# Reading the interface of a minibinder with an rRNA methyltransferase

The starting design is a 63-residue minibinder that lays three strands and a loop against its target, the bacterial ribosomal RNA small subunit methyltransferase I. All structures and binding changes described here come from computed predictions, and none is measured.

Target sequence: MGTLFVVATPIGNLGDITFRAIEALKSVEVIACEDTRVTARLLARYEIKKPLVIFHAHNARASGARILGLLSQGKNVALVTDAGTPGVSDPGNELVASVRHELPDARIEVIPGASALTAALSIAGAPTSTFIFLGFLPHKKGRKKLFEEIANAPRPIVFYESPHRILKTLSTLADTLSPQHTVTVARELTKIHESVVIGSAKEVEAHFISASQEVRGEFVLIITH

Starting binder sequence: MFDDDEFISSDGKYRVLQVADRDENGNIKSAYAWVFDKDGITVDLDADLTDAEKREIKRSFLQ

The binder's strands cross a target helix bearing Arg37, Arg41 and Arg45, which form salt bridges with the binder's Asp4, Glu6 and Asp21. The binder's Phe2 lies beside these charges, while its Tyr32, Trp34 and Phe36 cover a surface running from that helix to target Leu52. The binder loop holding Gly40 and Thr42 makes backbone hydrogen bonds to a target strand. Each candidate adds one mutation to the current lead, the best design so far, beginning with this one.

## The arginine face and the binder's helix

Is the Phe2→Ile candidate going to bind the target worse? Yes, the prediction is worse. On the binder's first strand, Phe2 rests against target Leu14, Arg41 and Arg45. Isoleucine keeps both arginines and adds a backbone hydrogen bond to Arg41, but no longer reaches Leu14, and binder Asp21 loses its salt bridge to target Arg45. The smaller, branched side chain probably cannot fill the space the ring occupies.

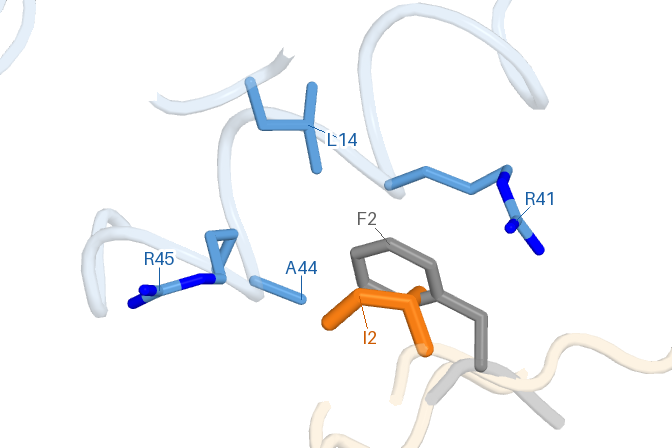
Phe2→Ile, with the old side chain in gray, the new one in orange, and target Leu14, Arg41, Ala44 and Arg45 in blue. These views use one predicted model apiece and draw its polar contacts as dashes; the text follows the consensus of the predictions, so the two can differ.

Can we order Glu6→Leu without worrying about losing binding? No, predicted binding drops sharply. Glu6, also on the first strand, forms a salt bridge with target Arg37. With leucine the binder has no reliable placement on the target, so there are no new contacts to read, but the missing negative charge is a plausible cause.

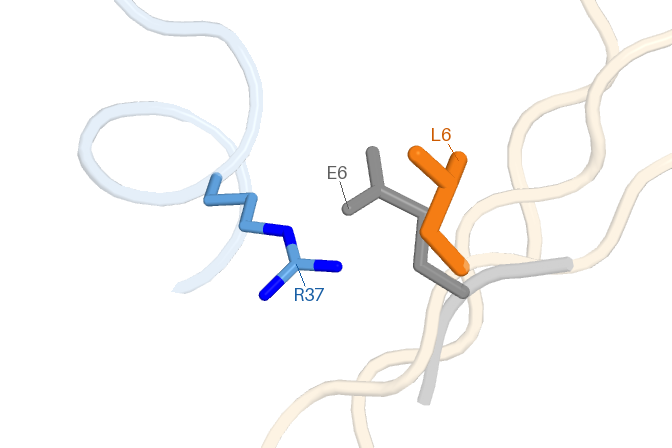
Glu6→Leu beside target Arg37.

Suppose someone swaps in Lys54→Leu: would that be an upgrade for binding? Yes, a predicted upgrade, and this candidate becomes the current lead. Position 54 is in the binder's helix, where neither side chain keeps contact with the target. Elsewhere, binder Leu45 now meets target Lys49 and Lys50, and binder Ala47 meets that same Lys49, while binder Val19 leaves target Ala40 and Ala44. Leucine suits helices and may help settle the binder's fold, though that is only an inference.

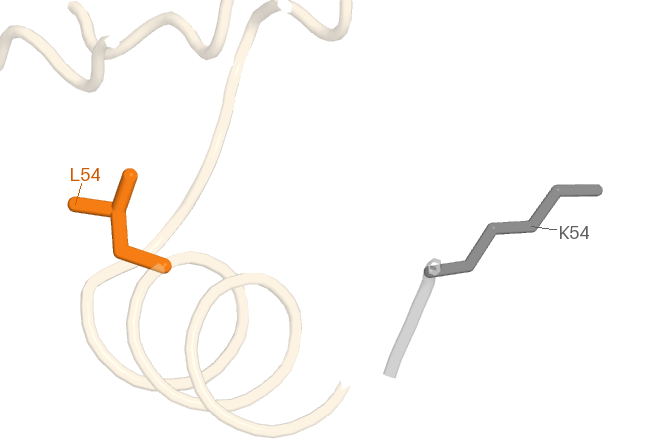
Lys54→Leu, with the old binder laid onto the new pose and no target residue near enough to draw.

Can you tell whether Asp21→Asn compromises binding? It does, severely, in the prediction. On the second strand, Asp21 lies against target Arg45 and pairs with its charge. Asparagine is nearly the same size but neutral, and holds no lasting contact. Binder Lys29 also ceases to sit near the like-charged Arg45, but any relief seems too small to make up for the salt bridge.

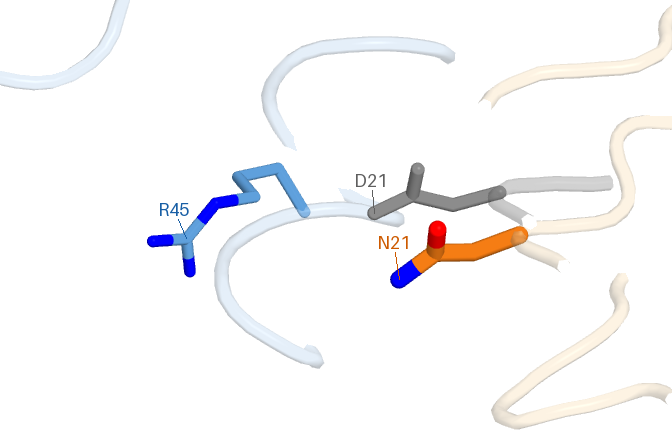
Asp21→Asn beside target Arg45.

## The first and third strands

Does Phe36→Ser impair binding to the target? Yes, modelled binding is badly impaired. On the third strand, Phe36 covers target Thr36 and Leu52, whereas the serine candidate yields no trustworthy complex. A small polar side chain presumably cannot replace the ring's broad nonpolar surface.

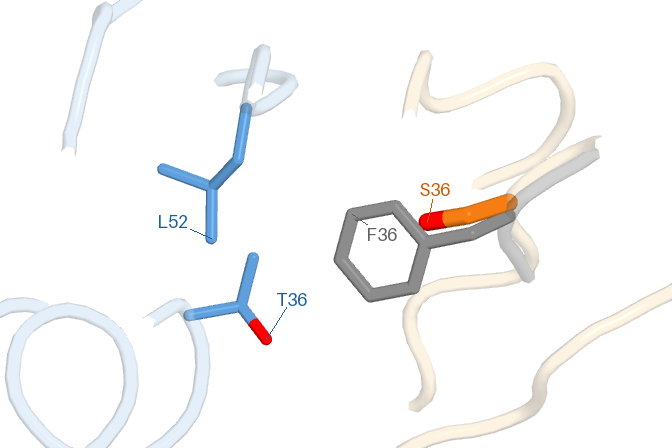
Phe36→Ser with target Thr36 and Leu52.

Will the Asp4→Glu candidate bind the target worse? Yes, it is predicted to be far worse. In the current lead, Asp4 on the first strand makes a salt bridge with target Arg41. Glutamate keeps the charge and adds just one methylene group, yet the binder's position becomes uncertain. This suggests that the placement of the charge matters as well as its sign.

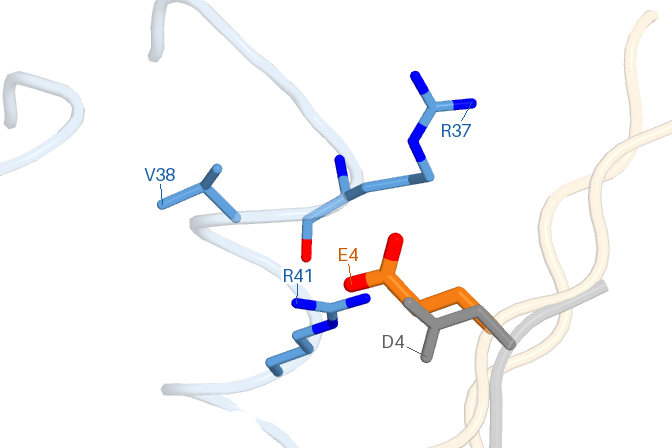
Asp4→Glu laid onto the earlier design's pose, with target Arg37, Val38 and Arg41.

Could we safely order Asp4→Ile? No, binding is expected to drop. Isoleucine leans on target Arg41 but cannot form the salt bridge. Binder Val19 shifts from target Arg41 to Ala40, and binder Leu45 lets go of target Lys49 and Lys50. Nonpolar contact appears to be only a partial substitute for the charge pair, although it fares better than the longer acid.

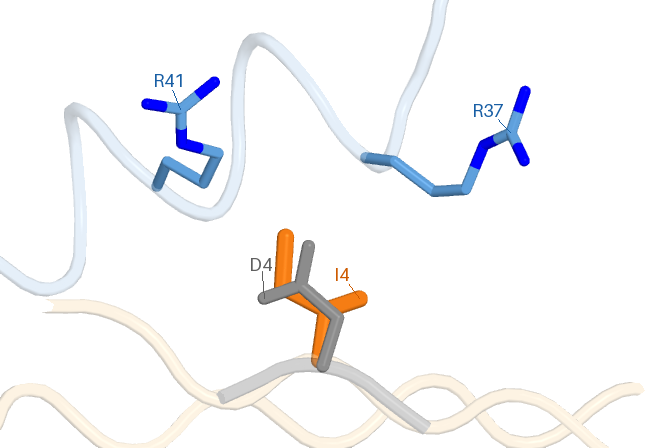
Asp4→Ile with target Arg37 and Arg41.

Would swapping in Ser30→Tyr be an upgrade? No, it is a large predicted downgrade. Ser30, on the third strand, hydrogen-bonds to the backbone of target Ala44. Tyrosine instead touches and hydrogen-bonds to target Glu47. Binder Phe2 and Val19 gain contacts with target Ala44 and Ala40, respectively, but binder Asp21 parts from target Arg45. The bulky ring may cost that salt bridge, in which case the new contacts are a poor trade.

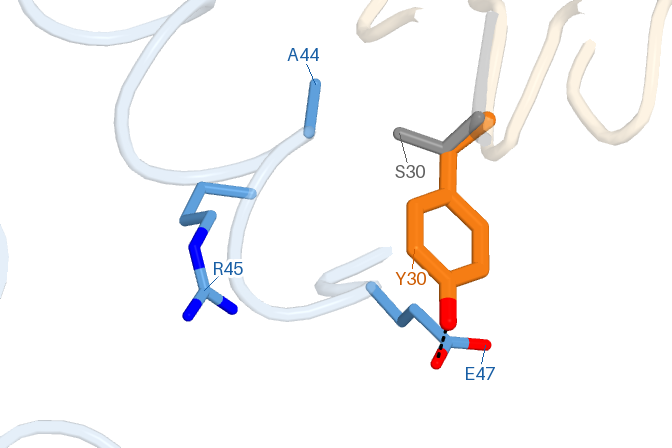
Ser30→Tyr with target Ala44, Arg45 and Glu47.

Would you say Phe2→Tyr compromises binding? Yes, computed binding is heavily compromised. Phenylalanine nestles among target Leu14, Arg41 and Arg45, and with tyrosine no dependable binding arrangement emerges. The only difference is a hydroxyl, which may lack room or a hydrogen-bond partner there.

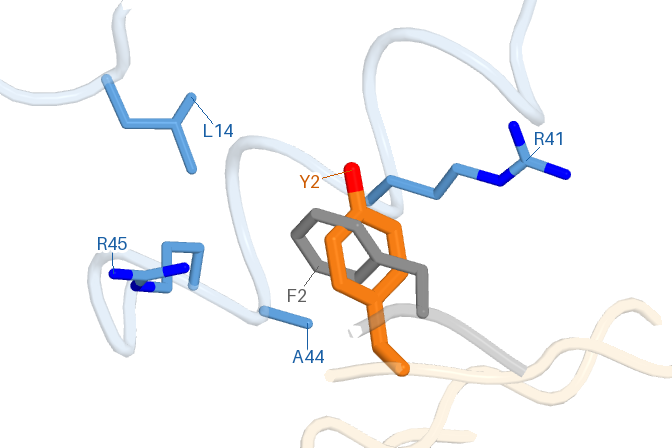
Phe2→Tyr with target Leu14, Arg41, Ala44 and Arg45.

## Acidic residues beyond the contact surface

Does Asp44→Asn impair binding? No, it improves predicted binding, and it joins Lys54→Leu in the current lead. Neither side chain at this fourth-strand position stays in touch with the target, so the contacts do not explain the gain. Removing a negative charge might act through the binder's own structure.

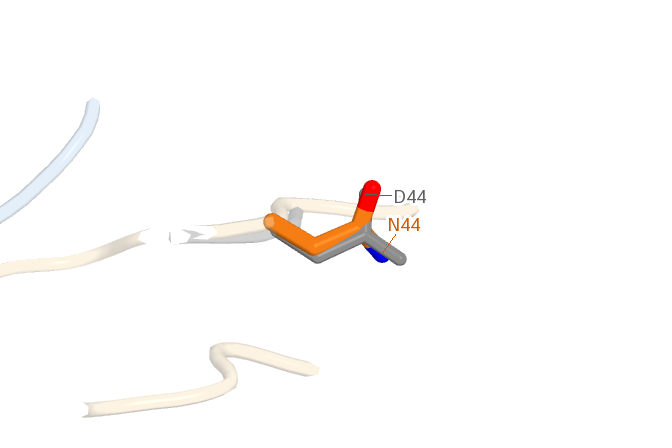
Asp44→Asn, with no target residue close enough to draw.

Is Glu53→Gln going to make the binder hold the target less well? No, the two are predicted to bind about equally, and the mutation is not carried forward. This position in the binder's helix makes no steady target contact before or after. Turning an acid into its amide is evidently no general recipe for improvement.

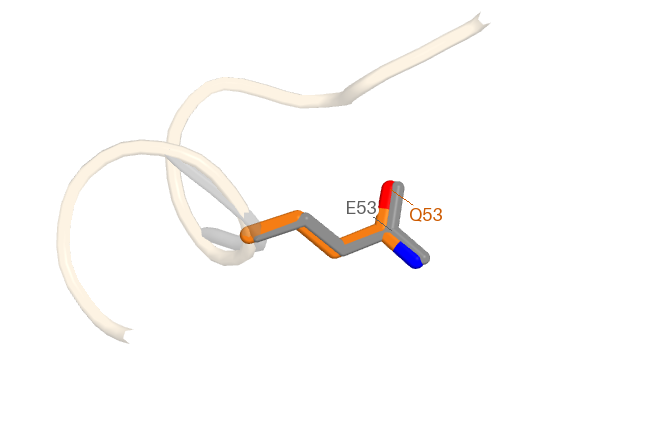
Glu53→Gln, with no target residue within drawing range.

## The aromatic contacts

Can we order Phe36→Gln with no fear for binding? No, expected binding falls steeply. The ring's contacts with target Thr36 and Leu52 give way to a complex too uncertain to interpret. Glutamine is longer than serine and also does very poorly, which suggests that this patch needs nonpolar or aromatic surface as well as reach.

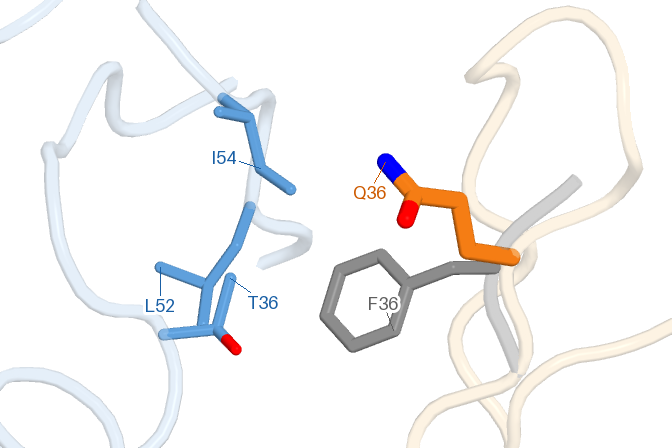
Phe36→Gln laid onto the earlier design's pose, with target Thr36, Leu52 and Ile54.

Suppose we put in Phe2→Glu: is that an upgrade? No, it is modelled as a major downgrade. Glutamate still lies along target Arg41 and Arg45 and even forms a salt bridge with the latter, but it misses target Leu14. Binder Asp21 loses its own bridge to Arg45, and binder Asp4 loses close packing against Arg41. The new acid may simply compete for an arginine that already has a partner, while giving up a nonpolar contact.

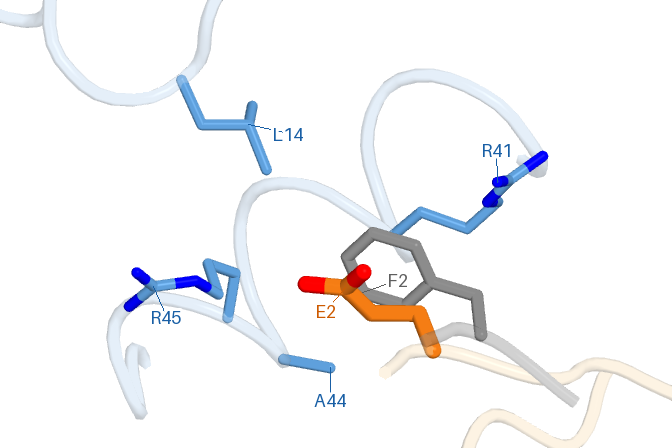
Phe2→Glu with target Leu14, Arg41, Ala44 and Arg45.

## The first and fourth strands and the loop

Can you tell if Leu45→Tyr compromises binding? Yes, predicted binding is compromised. On the binder's fourth strand, Leu45 rests on target Lys49 and Lys50. Tyrosine keeps both and adds target Pro51, so the contacts offer no clear reason for the decline. Touching more of the target does not guarantee a better design.

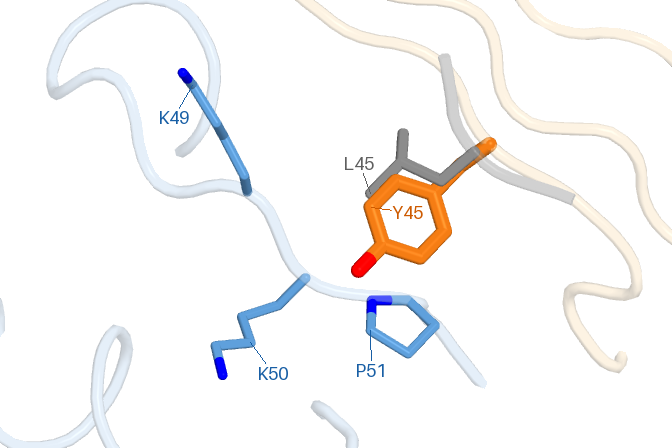
Leu45→Tyr with target Lys49, Lys50 and Pro51.

Does Asp4→Trp impair binding? Yes, greatly, according to the prediction. In the current lead, Asp4 fits against target Arg37 and Arg41 and forms a salt bridge with the latter. Tryptophan can stack on arginine in principle, but here the binder finds no convincing seat. Together with glutamate and isoleucine, this points to a site that prefers a side chain both short and negative.

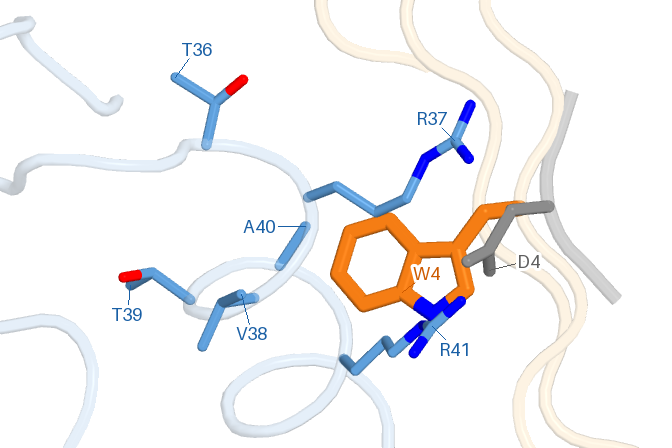
Asp4→Trp laid onto the earlier design's pose, with target residues Thr36 through Arg41.

Is the Asp46→Arg candidate going to bind worse? No, it is predicted to bind better, and it becomes the current lead. Neither residue at this fourth-strand position makes a persistent target contact, leaving the gain without a direct explanation. The charge reversal may ease repulsion within the acid-rich binder.

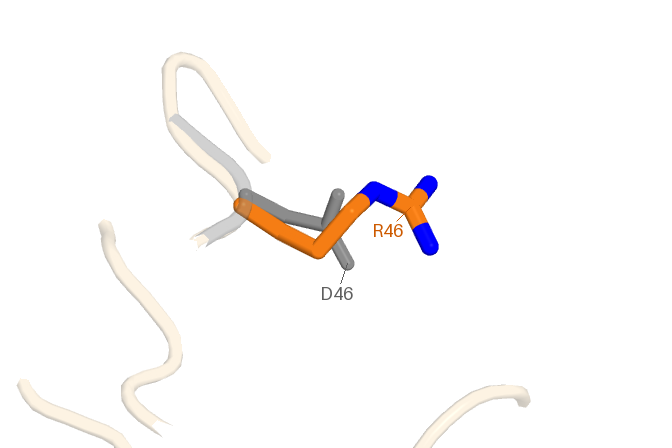
Asp46→Arg, with no target residue near enough to show.

Can we order Thr42→Leu and count on keeping binding? No, computed binding drops a long way. In the binder's loop, Thr42 touches target Pro51 and hydrogen-bonds to the backbone of target Leu52 through both its own backbone and its hydroxyl. Leucine keeps only the Pro51 contact. Binder Gly40 also loses its backbone bond to target Ile54, and binder Ile41 leaves target Arg66, although binder Tyr32 gains packing and a hydrogen bond with target Ile48. The hydroxyl probably helps hold the whole loop against the target strand.

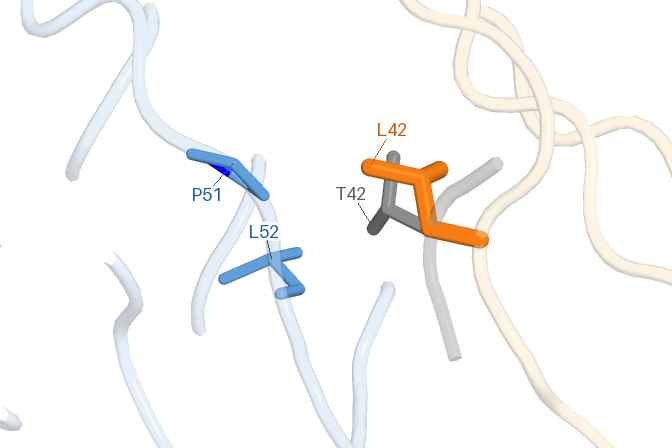
Thr42→Leu with target Pro51 and Leu52.

## The whole interface

The best design overall is Lys54→Leu + Asp44→Asn + Asp46→Arg. Its interface is modelled with confidence, and its predicted binding is far better than that of the start.

Final binder sequence: MFDDDEFISSDGKYRVLQVADRDENGNIKSAYAWVFDKDGITVNLRADLTDAELREIKRSFLQ

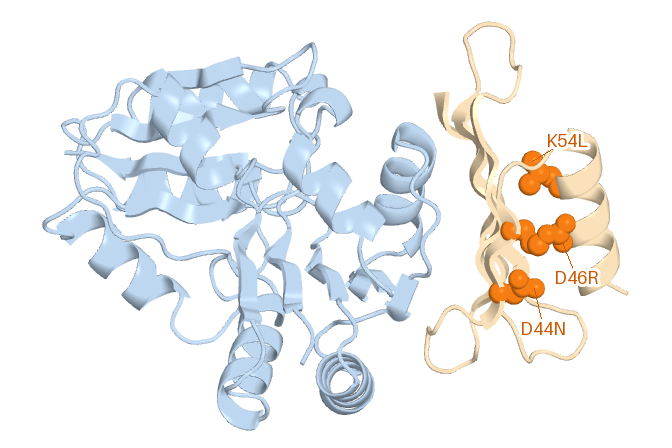
The final complex, with the target in pale blue, the binder in pale orange and the side chains that differ from the start as orange spheres.

What, then, does this target want? Along its arginine-bearing helix, the predictions favor well-placed acids on the binder: Glu6 for target Arg37, the short Asp4 for target Arg41, and Asp21 for target Arg45. They favor phenylalanine at binder position 2, reaching target Leu14, and at position 36, covering target Thr36 and Leu52. They also favor small hydroxyl side chains at binder positions 30 and 42, where these bond to the target's backbone.

The binder's Tyr32 and Trp34 supply further aromatic contact, though no candidate tests them. In the final design, binder Leu45, Ala47 and Asp48 gather around target Lys49, the last through a salt bridge, and leucine is preferred to tyrosine at position 45.

The predictions argue against neutralizing the paired acids, lengthening Asp4, making either phenylalanine smaller or more polar, or replacing the small hydroxyl residues with bulky ones. For this binder, they favor keeping the contact residues as they are and making changes away from the contact surface, with Asn44, Arg46 and Leu54.